# Mutating a nanobody against a mechanosensitive ion channel

The target was a mechanosensitive ion channel from Pikeienuella piscinae, and the sequence used may represent just one domain of it. The site was a mostly helical surface, and the binder was a nanobody of 124 residues.

Target sequence: MPFSSMGTVQNHSRDWVKIKFTFHVPVETDVEKVRKLVKRVGVELLEDPELEGKFIEPMKSQGAVAIKGQSFEIGVKYMCKPGQQFTIRRKAYAALQQAFRNNGIELHRPSITLDSGDPLGVAPG

Starting nanobody: QVQLVESGGGLVQAGGSLRLSCAASRRTSSISAMAWFRQAPGKEREFVAKINFIIDRTTYGDSVKGRFTISRDKGKNTVYLQMDSLKPEDTAVYYCAARTIYSDGSGLEGFDYWGQGTQVTVSS

Residues are numbered sequentially along each chain, not by an antibody scheme. All structures and effects on binding were computed, and none was measured.

One target helix ran from the basic Lys33, Lys36 and Arg40 to the acidic Glu44 and Glu47, with Asp48 in the loop beyond. Leu37, Val41 and Leu45 offered hydrophobic surface along the way, and a second helix contributed Gln98 and Asn103. The nanobody's CDR3 loop lay against the basic stretch and reached toward the glutamates, CDR2 covered the acidic end, and CDR1 sat near Arg40 and Glu44. Each variant was made from, and compared with, the best design up to that point, called the parent.

## CDR3 and the charged helix

Per the model, mutating the nanobody's isoleucine 101 to glycine probably lowered affinity. Ile101 had packed against the target's Leu37 and Arg40, whereas glycine only grazed those two and Lys36. Arginine has a long hydrocarbon stem beneath its charged tip, so next to a leucine it can form a greasy patch. Removing the side chain presumably left that patch uncovered, and the parent was kept.

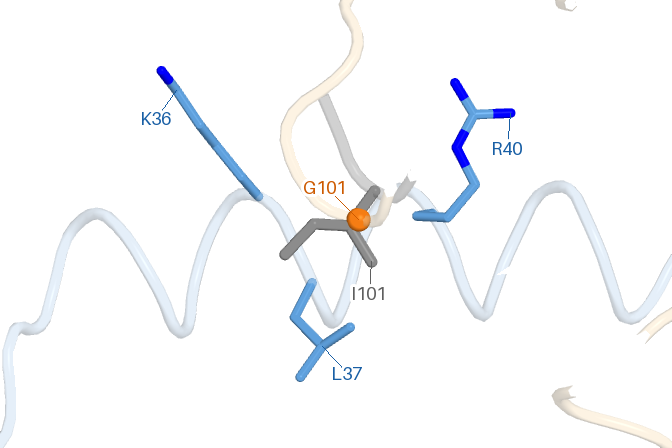
Isoleucine 101 to glycine near Lys36, Leu37 and Arg40, with the old side chain in gray, the new residue in orange and the target's residues in blue. The close-ups each come from a single predicted structure, whose polar contacts are dashed; the text goes by what most predictions agree on, which may be fewer bonds.

For isoleucine 101 to histidine, the affinity prediction was a decline from the parent. Histidine still lay against Leu37 and Arg40, and it added a hydrogen bond to the target's Asn103. A flat, polar ring may have suited the patch less well than a branched hydrocarbon, by more than the new bond could repay. Ile101 stayed.

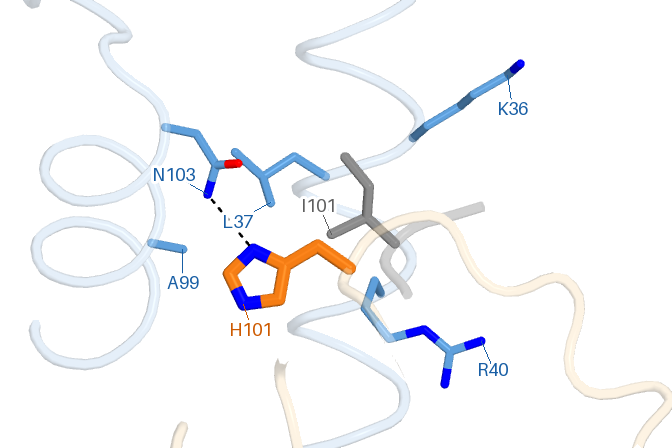
Isoleucine 101 to histidine, with the target's Leu37, Arg40 and Asn103.

Changing the next CDR3 residue, tyrosine 102, to glutamate was expected to improve binding. The tyrosine had rested on the target's Lys36, while the glutamate made only glancing contact with it and formed no salt bridge. Direct contacts therefore did not explain the gain, though a negative charge near Lys33 and Lys36 could have helped through longer-range attraction. This variant became the parent.

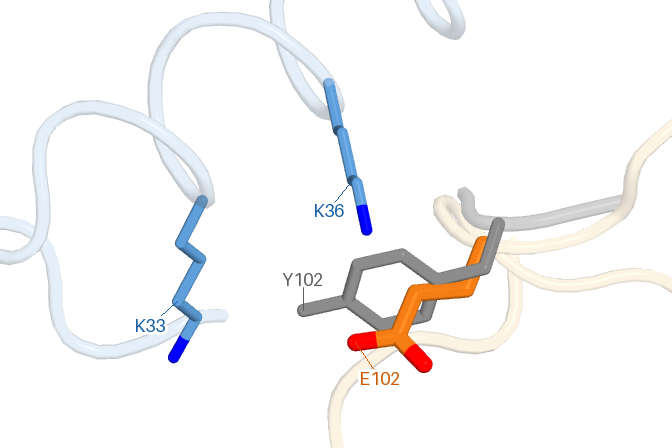
Tyrosine 102 to glutamate, with the target's Lys33 and Lys36.

The variant combining arginine 99 to glycine with threonine 100 to phenylalanine was predicted to bind far less tightly than the parent. In the parent's CDR3, Arg99 formed salt bridges with the target's Glu44 and Glu47, despite lying close to the like-charged Arg40, and the backbone of Thr100 hydrogen-bonded to Arg40. The model could not place the variant with confidence. Losing the bridges was a plausible cause, but the bulky phenylalanine could also have contributed. Neither mutation was kept.

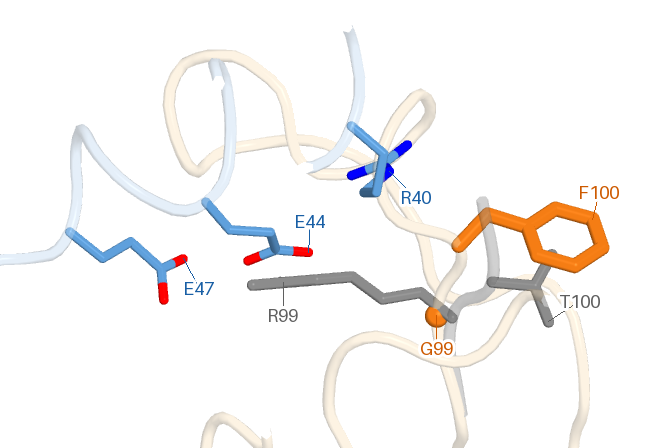
Arginine 99 to glycine and threonine 100 to phenylalanine, laid onto the parent's pose beside the target's Arg40, Glu44 and Glu47.

With arginine 99 to lysine and serine 103 to leucine together, predicted binding went down sharply. The parent's Arg99 bridged the two glutamates and its Ser103 made a backbone hydrogen bond to the target's Arg40, but no reliable pose emerged for the variant. Lysine keeps the positive charge, yet lacks the broad guanidinium group that lets arginine engage two carboxylates readily. Its effect could not be separated from the leucine's, and both were dropped.

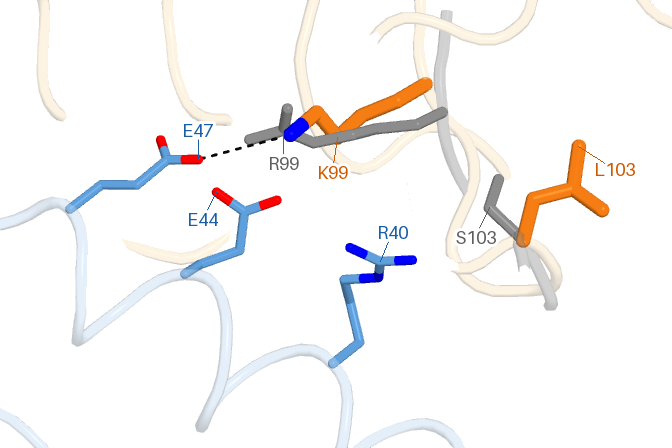
Arginine 99 to lysine and serine 103 to leucine, with the target's Arg40, Glu44 and Glu47.

## Around Glu47 and Arg40

According to the model, mutating lysine 50 to proline in CDR2 probably lowered affinity a great deal. Lys50 had made a salt bridge with the target's Glu47, and proline found no consistent contact. The nanobody's Asn52 also lost its hydrogen bond to Glu47, and Thr100 lost its backbone bond to Arg40, although Ile55 gained packing against Glu44. The lysine seemed to help position its neighbors, but proline could also have distorted the backbone. The parent stood.

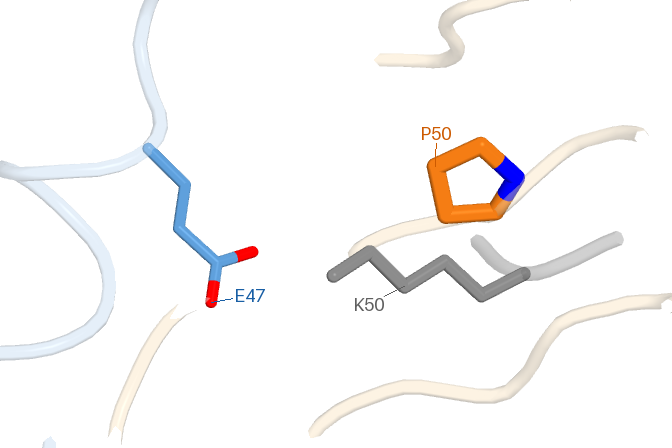
Lysine 50 to proline, with the target's Glu47.

The affinity forecast for the nanobody's serine 103 to asparagine, made on its own, was a steep decline. Ser103 had bonded to the target's Arg40 through its backbone, which might suggest that the side chain was free to vary. Yet the asparagine variant had no dependable pose. Serine's small size may have mattered for the shape of CDR3, and it was retained.

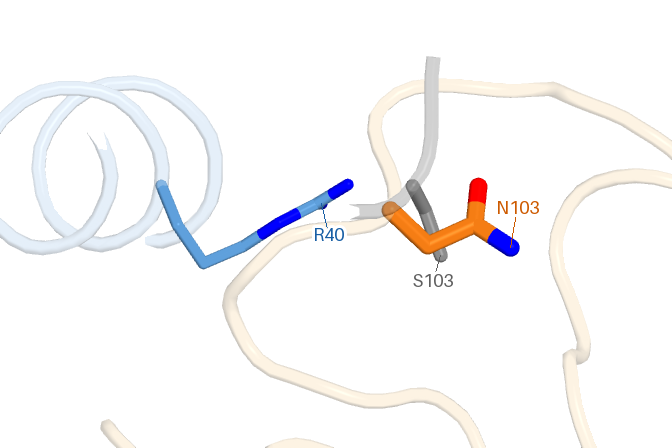
The nanobody's serine 103 to asparagine, with the target's Arg40.

Isoleucine 101 to methionine was expected to weaken binding. Methionine packed against the target's Leu37 and Arg40 just as isoleucine had, so the contacts offered no clear reason. One possibility was that a flexible, unbranched chain fitted the patch less snugly. Along with the glycine and histidine results, this suggested that shape mattered here as well as hydrophobicity. The mutation was not carried forward.

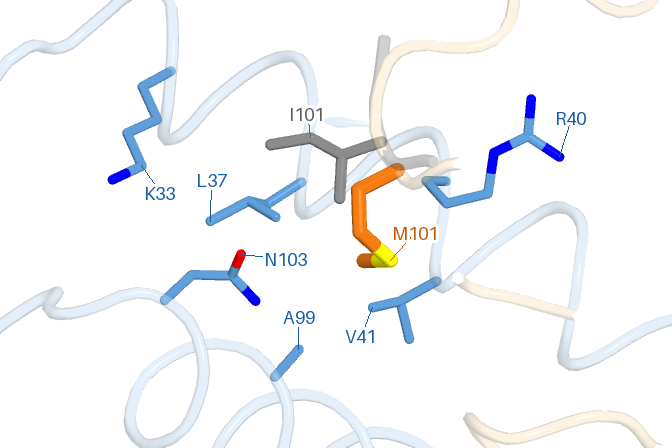
Isoleucine 101 to methionine, with target residues including Leu37, Arg40, Val41 and Asn103.

The arginine 99 to threonine variant was predicted to hold the target far less tightly than the parent. A short, neutral side chain could not replace the salt bridges to the target's Glu44 and Glu47, and the model settled on no trustworthy pose. Because this mutation came alone, it showed that replacing Arg99 was enough for a large predicted loss. Its attraction to the glutamates apparently outweighed any repulsion from Arg40, and the arginine stayed.

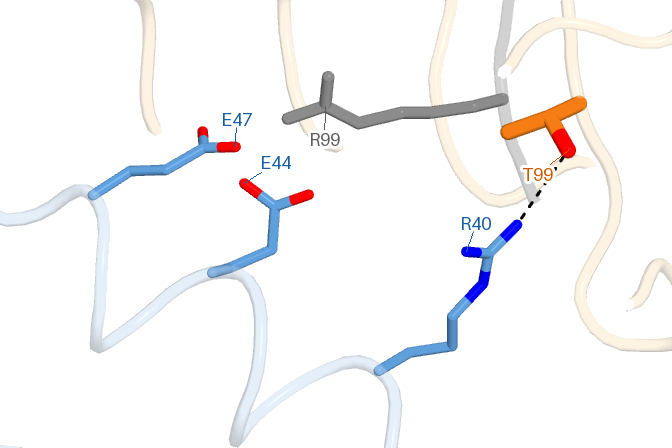
Arginine 99 to threonine, with the target's Arg40, Glu44 and Glu47.

## CDR1 and the neighboring loops

With serine 29 mutated to asparagine in CDR1, predicted binding stayed about where it was. Ser29 had only brushed the target's Asn102 and Asn103, and the new asparagine made no lasting contact. At the rim of the interface, exchanging one small polar residue for another probably had little to disturb. The parent remained unchanged.

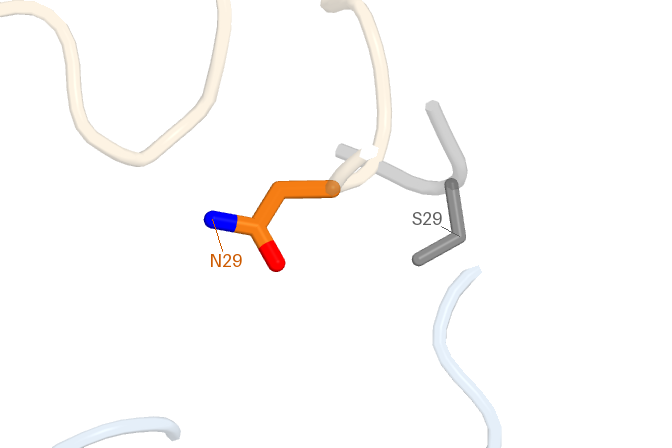
Serine 29 to asparagine, with the parent laid onto the variant's pose and no target residue close enough to be drawn.

By the model's estimate, lysine 50 to valine in CDR2 probably cost a great deal of affinity. The salt bridge to the target's Glu47 disappeared, and valine held no contact in its place. As with proline, Ile55 gained packing on Glu44 while the Asn52 bond to Glu47 and the Thr100 bond to Arg40 were lost. This time Ser32 also lost its hydrogen bond to Glu44. Two different replacements with such similar effects pointed to the missing lysine as the common cause, and Lys50 was kept.

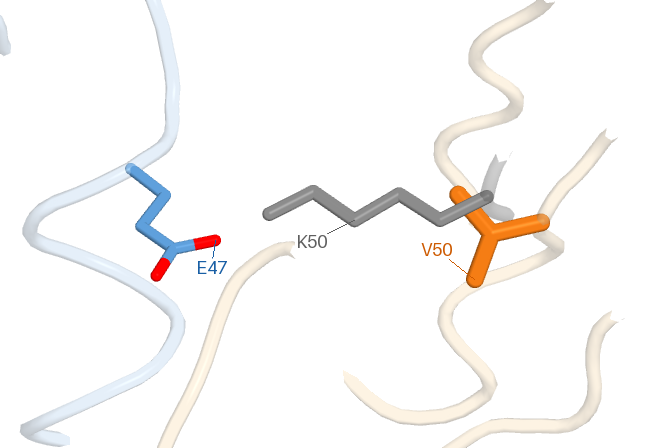
Lysine 50 to valine, with the target's Glu47.

For serine 32 to aspartate in CDR1, computed affinity fell far below the parent's. Ser32 had nestled against the target's Arg40 and Glu44 and hydrogen-bonded to the glutamate, whereas the variant could not be docked with confidence. Aspartate might seem a good partner for Arg40, but it would also put a negative charge beside Glu44 and remove the hydroxyl that could donate a hydrogen bond. It was discarded.

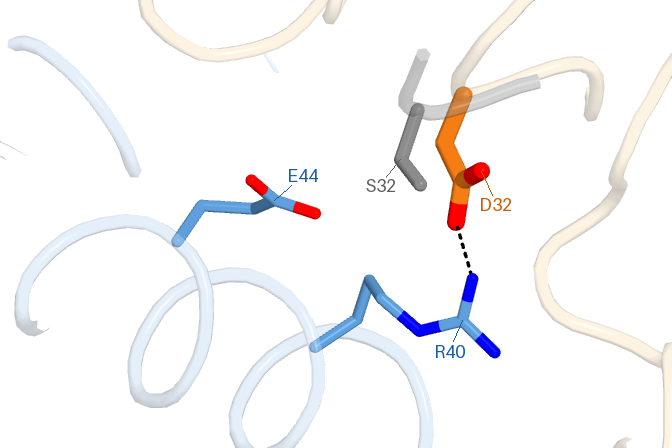
Serine 32 to aspartate, with the target's Arg40 and Glu44.

Serine 32 to methionine, paired with alanine 33 to leucine, was expected to weaken binding severely. In the parent, Ser32 bonded to the target's Glu44 and Ala33 made slight contact with it. The variant's placement was too uncertain to read new contacts from. Two larger side chains may have crowded this spot, and methionine, like aspartate, lacked serine's hydroxyl. The loss could not be assigned to either mutation, and neither was adopted.

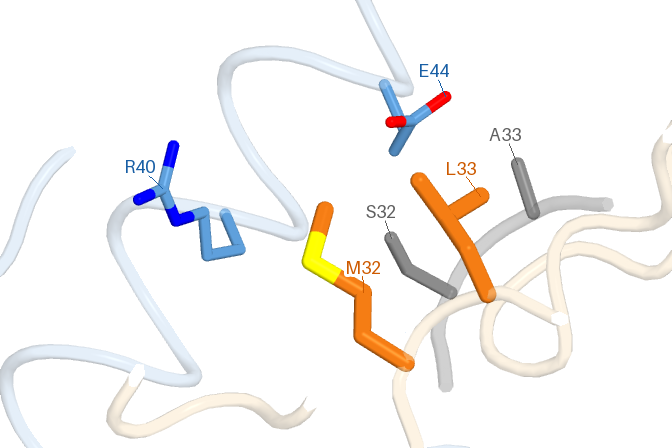
Serine 32 to methionine and alanine 33 to leucine, with the target's Arg40 and Glu44.

The serine 29 to aspartate variant was predicted to bind about as well as the parent. Where serine had skimmed the target's Asn102 and Asn103, aspartate skimmed only Asn103. The substitution that had been so costly at position 32 made little difference here, probably because position 29 lay mostly outside the interface. Ser29 stayed.

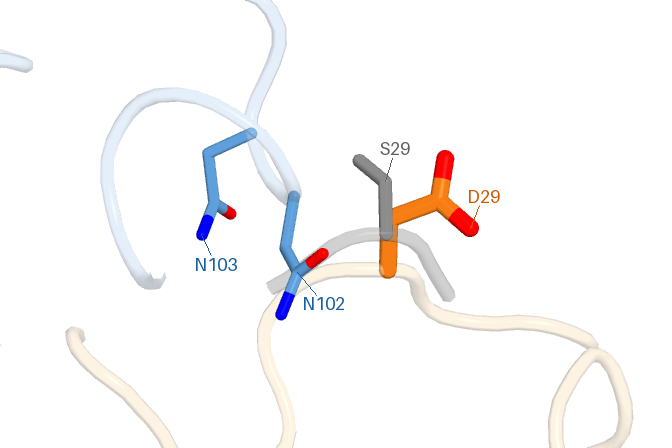
Serine 29 to aspartate, with the target's Asn102 and Asn103.

Back in CDR3, serine 103 to aspartate sent predicted binding sharply down. Aspartate preserved the backbone hydrogen bond to the target's Arg40, but Thr100 lost its own, and Ile55 picked up packing against Glu44. Being near an arginine was evidently not enough to make a negative charge useful. Since the neutral asparagine had also fared badly, side-chain size or loop shape was a likelier explanation than charge. The parent was retained.

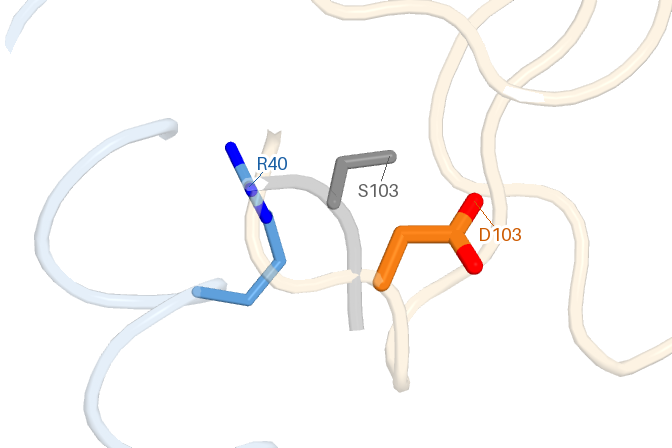
The nanobody's serine 103 to aspartate, with the target's Arg40.

## Around Gln98, Asn103 and Leu37

Per the model, mutating aspartate 56 to asparagine in CDR2 probably boosted affinity. Asp56 had made only marginal contact with the target's Gln98, and Asn56 formed a hydrogen bond with it. The two side chains are nearly the same size, but an amide can donate hydrogen bonds as well as accept them. Removing a negative charge from the loop facing the target's acidic end may also have helped. This variant, carrying both Glu102 and Asn56, became the parent.

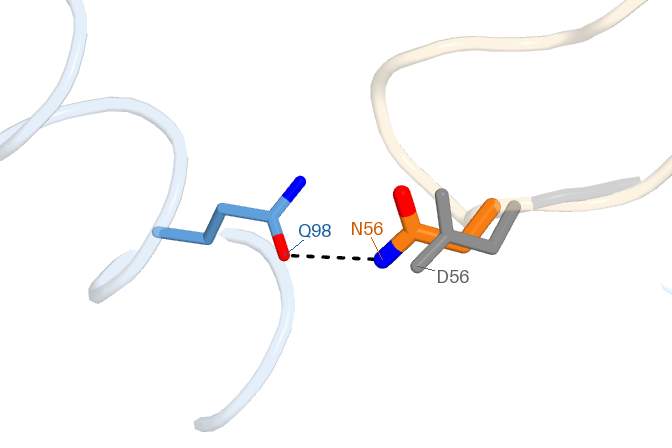
Aspartate 56 to asparagine, with the target's Gln98.

For serine 30 to isoleucine together with isoleucine 101 to leucine, the affinity prediction was an improvement over the parent. In CDR1, Ser30 had hydrogen-bonded to the target's Asn103, and Ile30 traded that bond for packing against Asn103 and Leu37. In CDR3, Leu101 kept the packing on Leu37 and Arg40 and extended it to Lys36. Two branched hydrophobic side chains now met Leu37 from different loops, plausibly burying it more fully. Neither was tested alone, so the gain belonged to the pair, and both were kept.

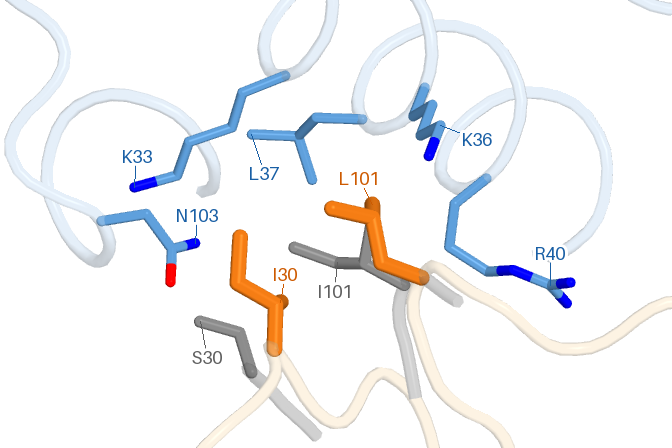
Serine 30 to isoleucine and isoleucine 101 to leucine, with target residues including Lys36, Leu37, Arg40 and Asn103.

## What this target wants from a binder

The best design carried Ile30, Asn56, Leu101 and Glu102. It had a confidently modelled interface and was predicted to bind far better than the starting nanobody.

Final nanobody: QVQLVESGGGLVQAGGSLRLSCAASRRTSIISAMAWFRQAPGKEREFVAKINFIINRTTYGDSVKGRFTISRDKGKNTVYLQMDSLKPEDTAVYYCAARTLESDGSGLEGFDYWGQGTQVTVSS

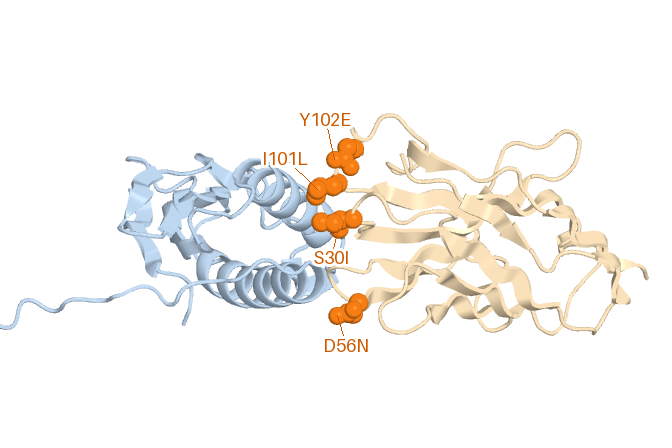
The whole final complex, with the target in pale blue, the nanobody in pale orange and the side chains that differ from the start as orange spheres.

The predictions favored a polar core built around the target's Glu44 and Glu47. On the nanobody, that meant arginine at 99 to bridge both glutamates, lysine at 50 to pair with Glu47, and a small hydroxyl-bearing serine at 32 to bond with Glu44. Serine was also preferred at 103, where the backbone joined that of Thr100 in holding the target's Arg40. In CDR2, Asn52 bonded to both glutamates while Ile54 and Ile55 covered the target's Val41 and Leu45, although those three were never varied.

The predicted gains came from around that core: branched hydrophobic residues at 30 and 101, as a pair, over the target's Leu37, a neutral amide at 56 facing Gln98, and glutamate at 102 near Lys36. Position 29 accepted either of the polar replacements tried, without benefit.

The predictions argued against removing the positive side chains at 50 and 99, putting larger or acidic residues at 32 or 103, and using glycine, histidine or methionine at 101.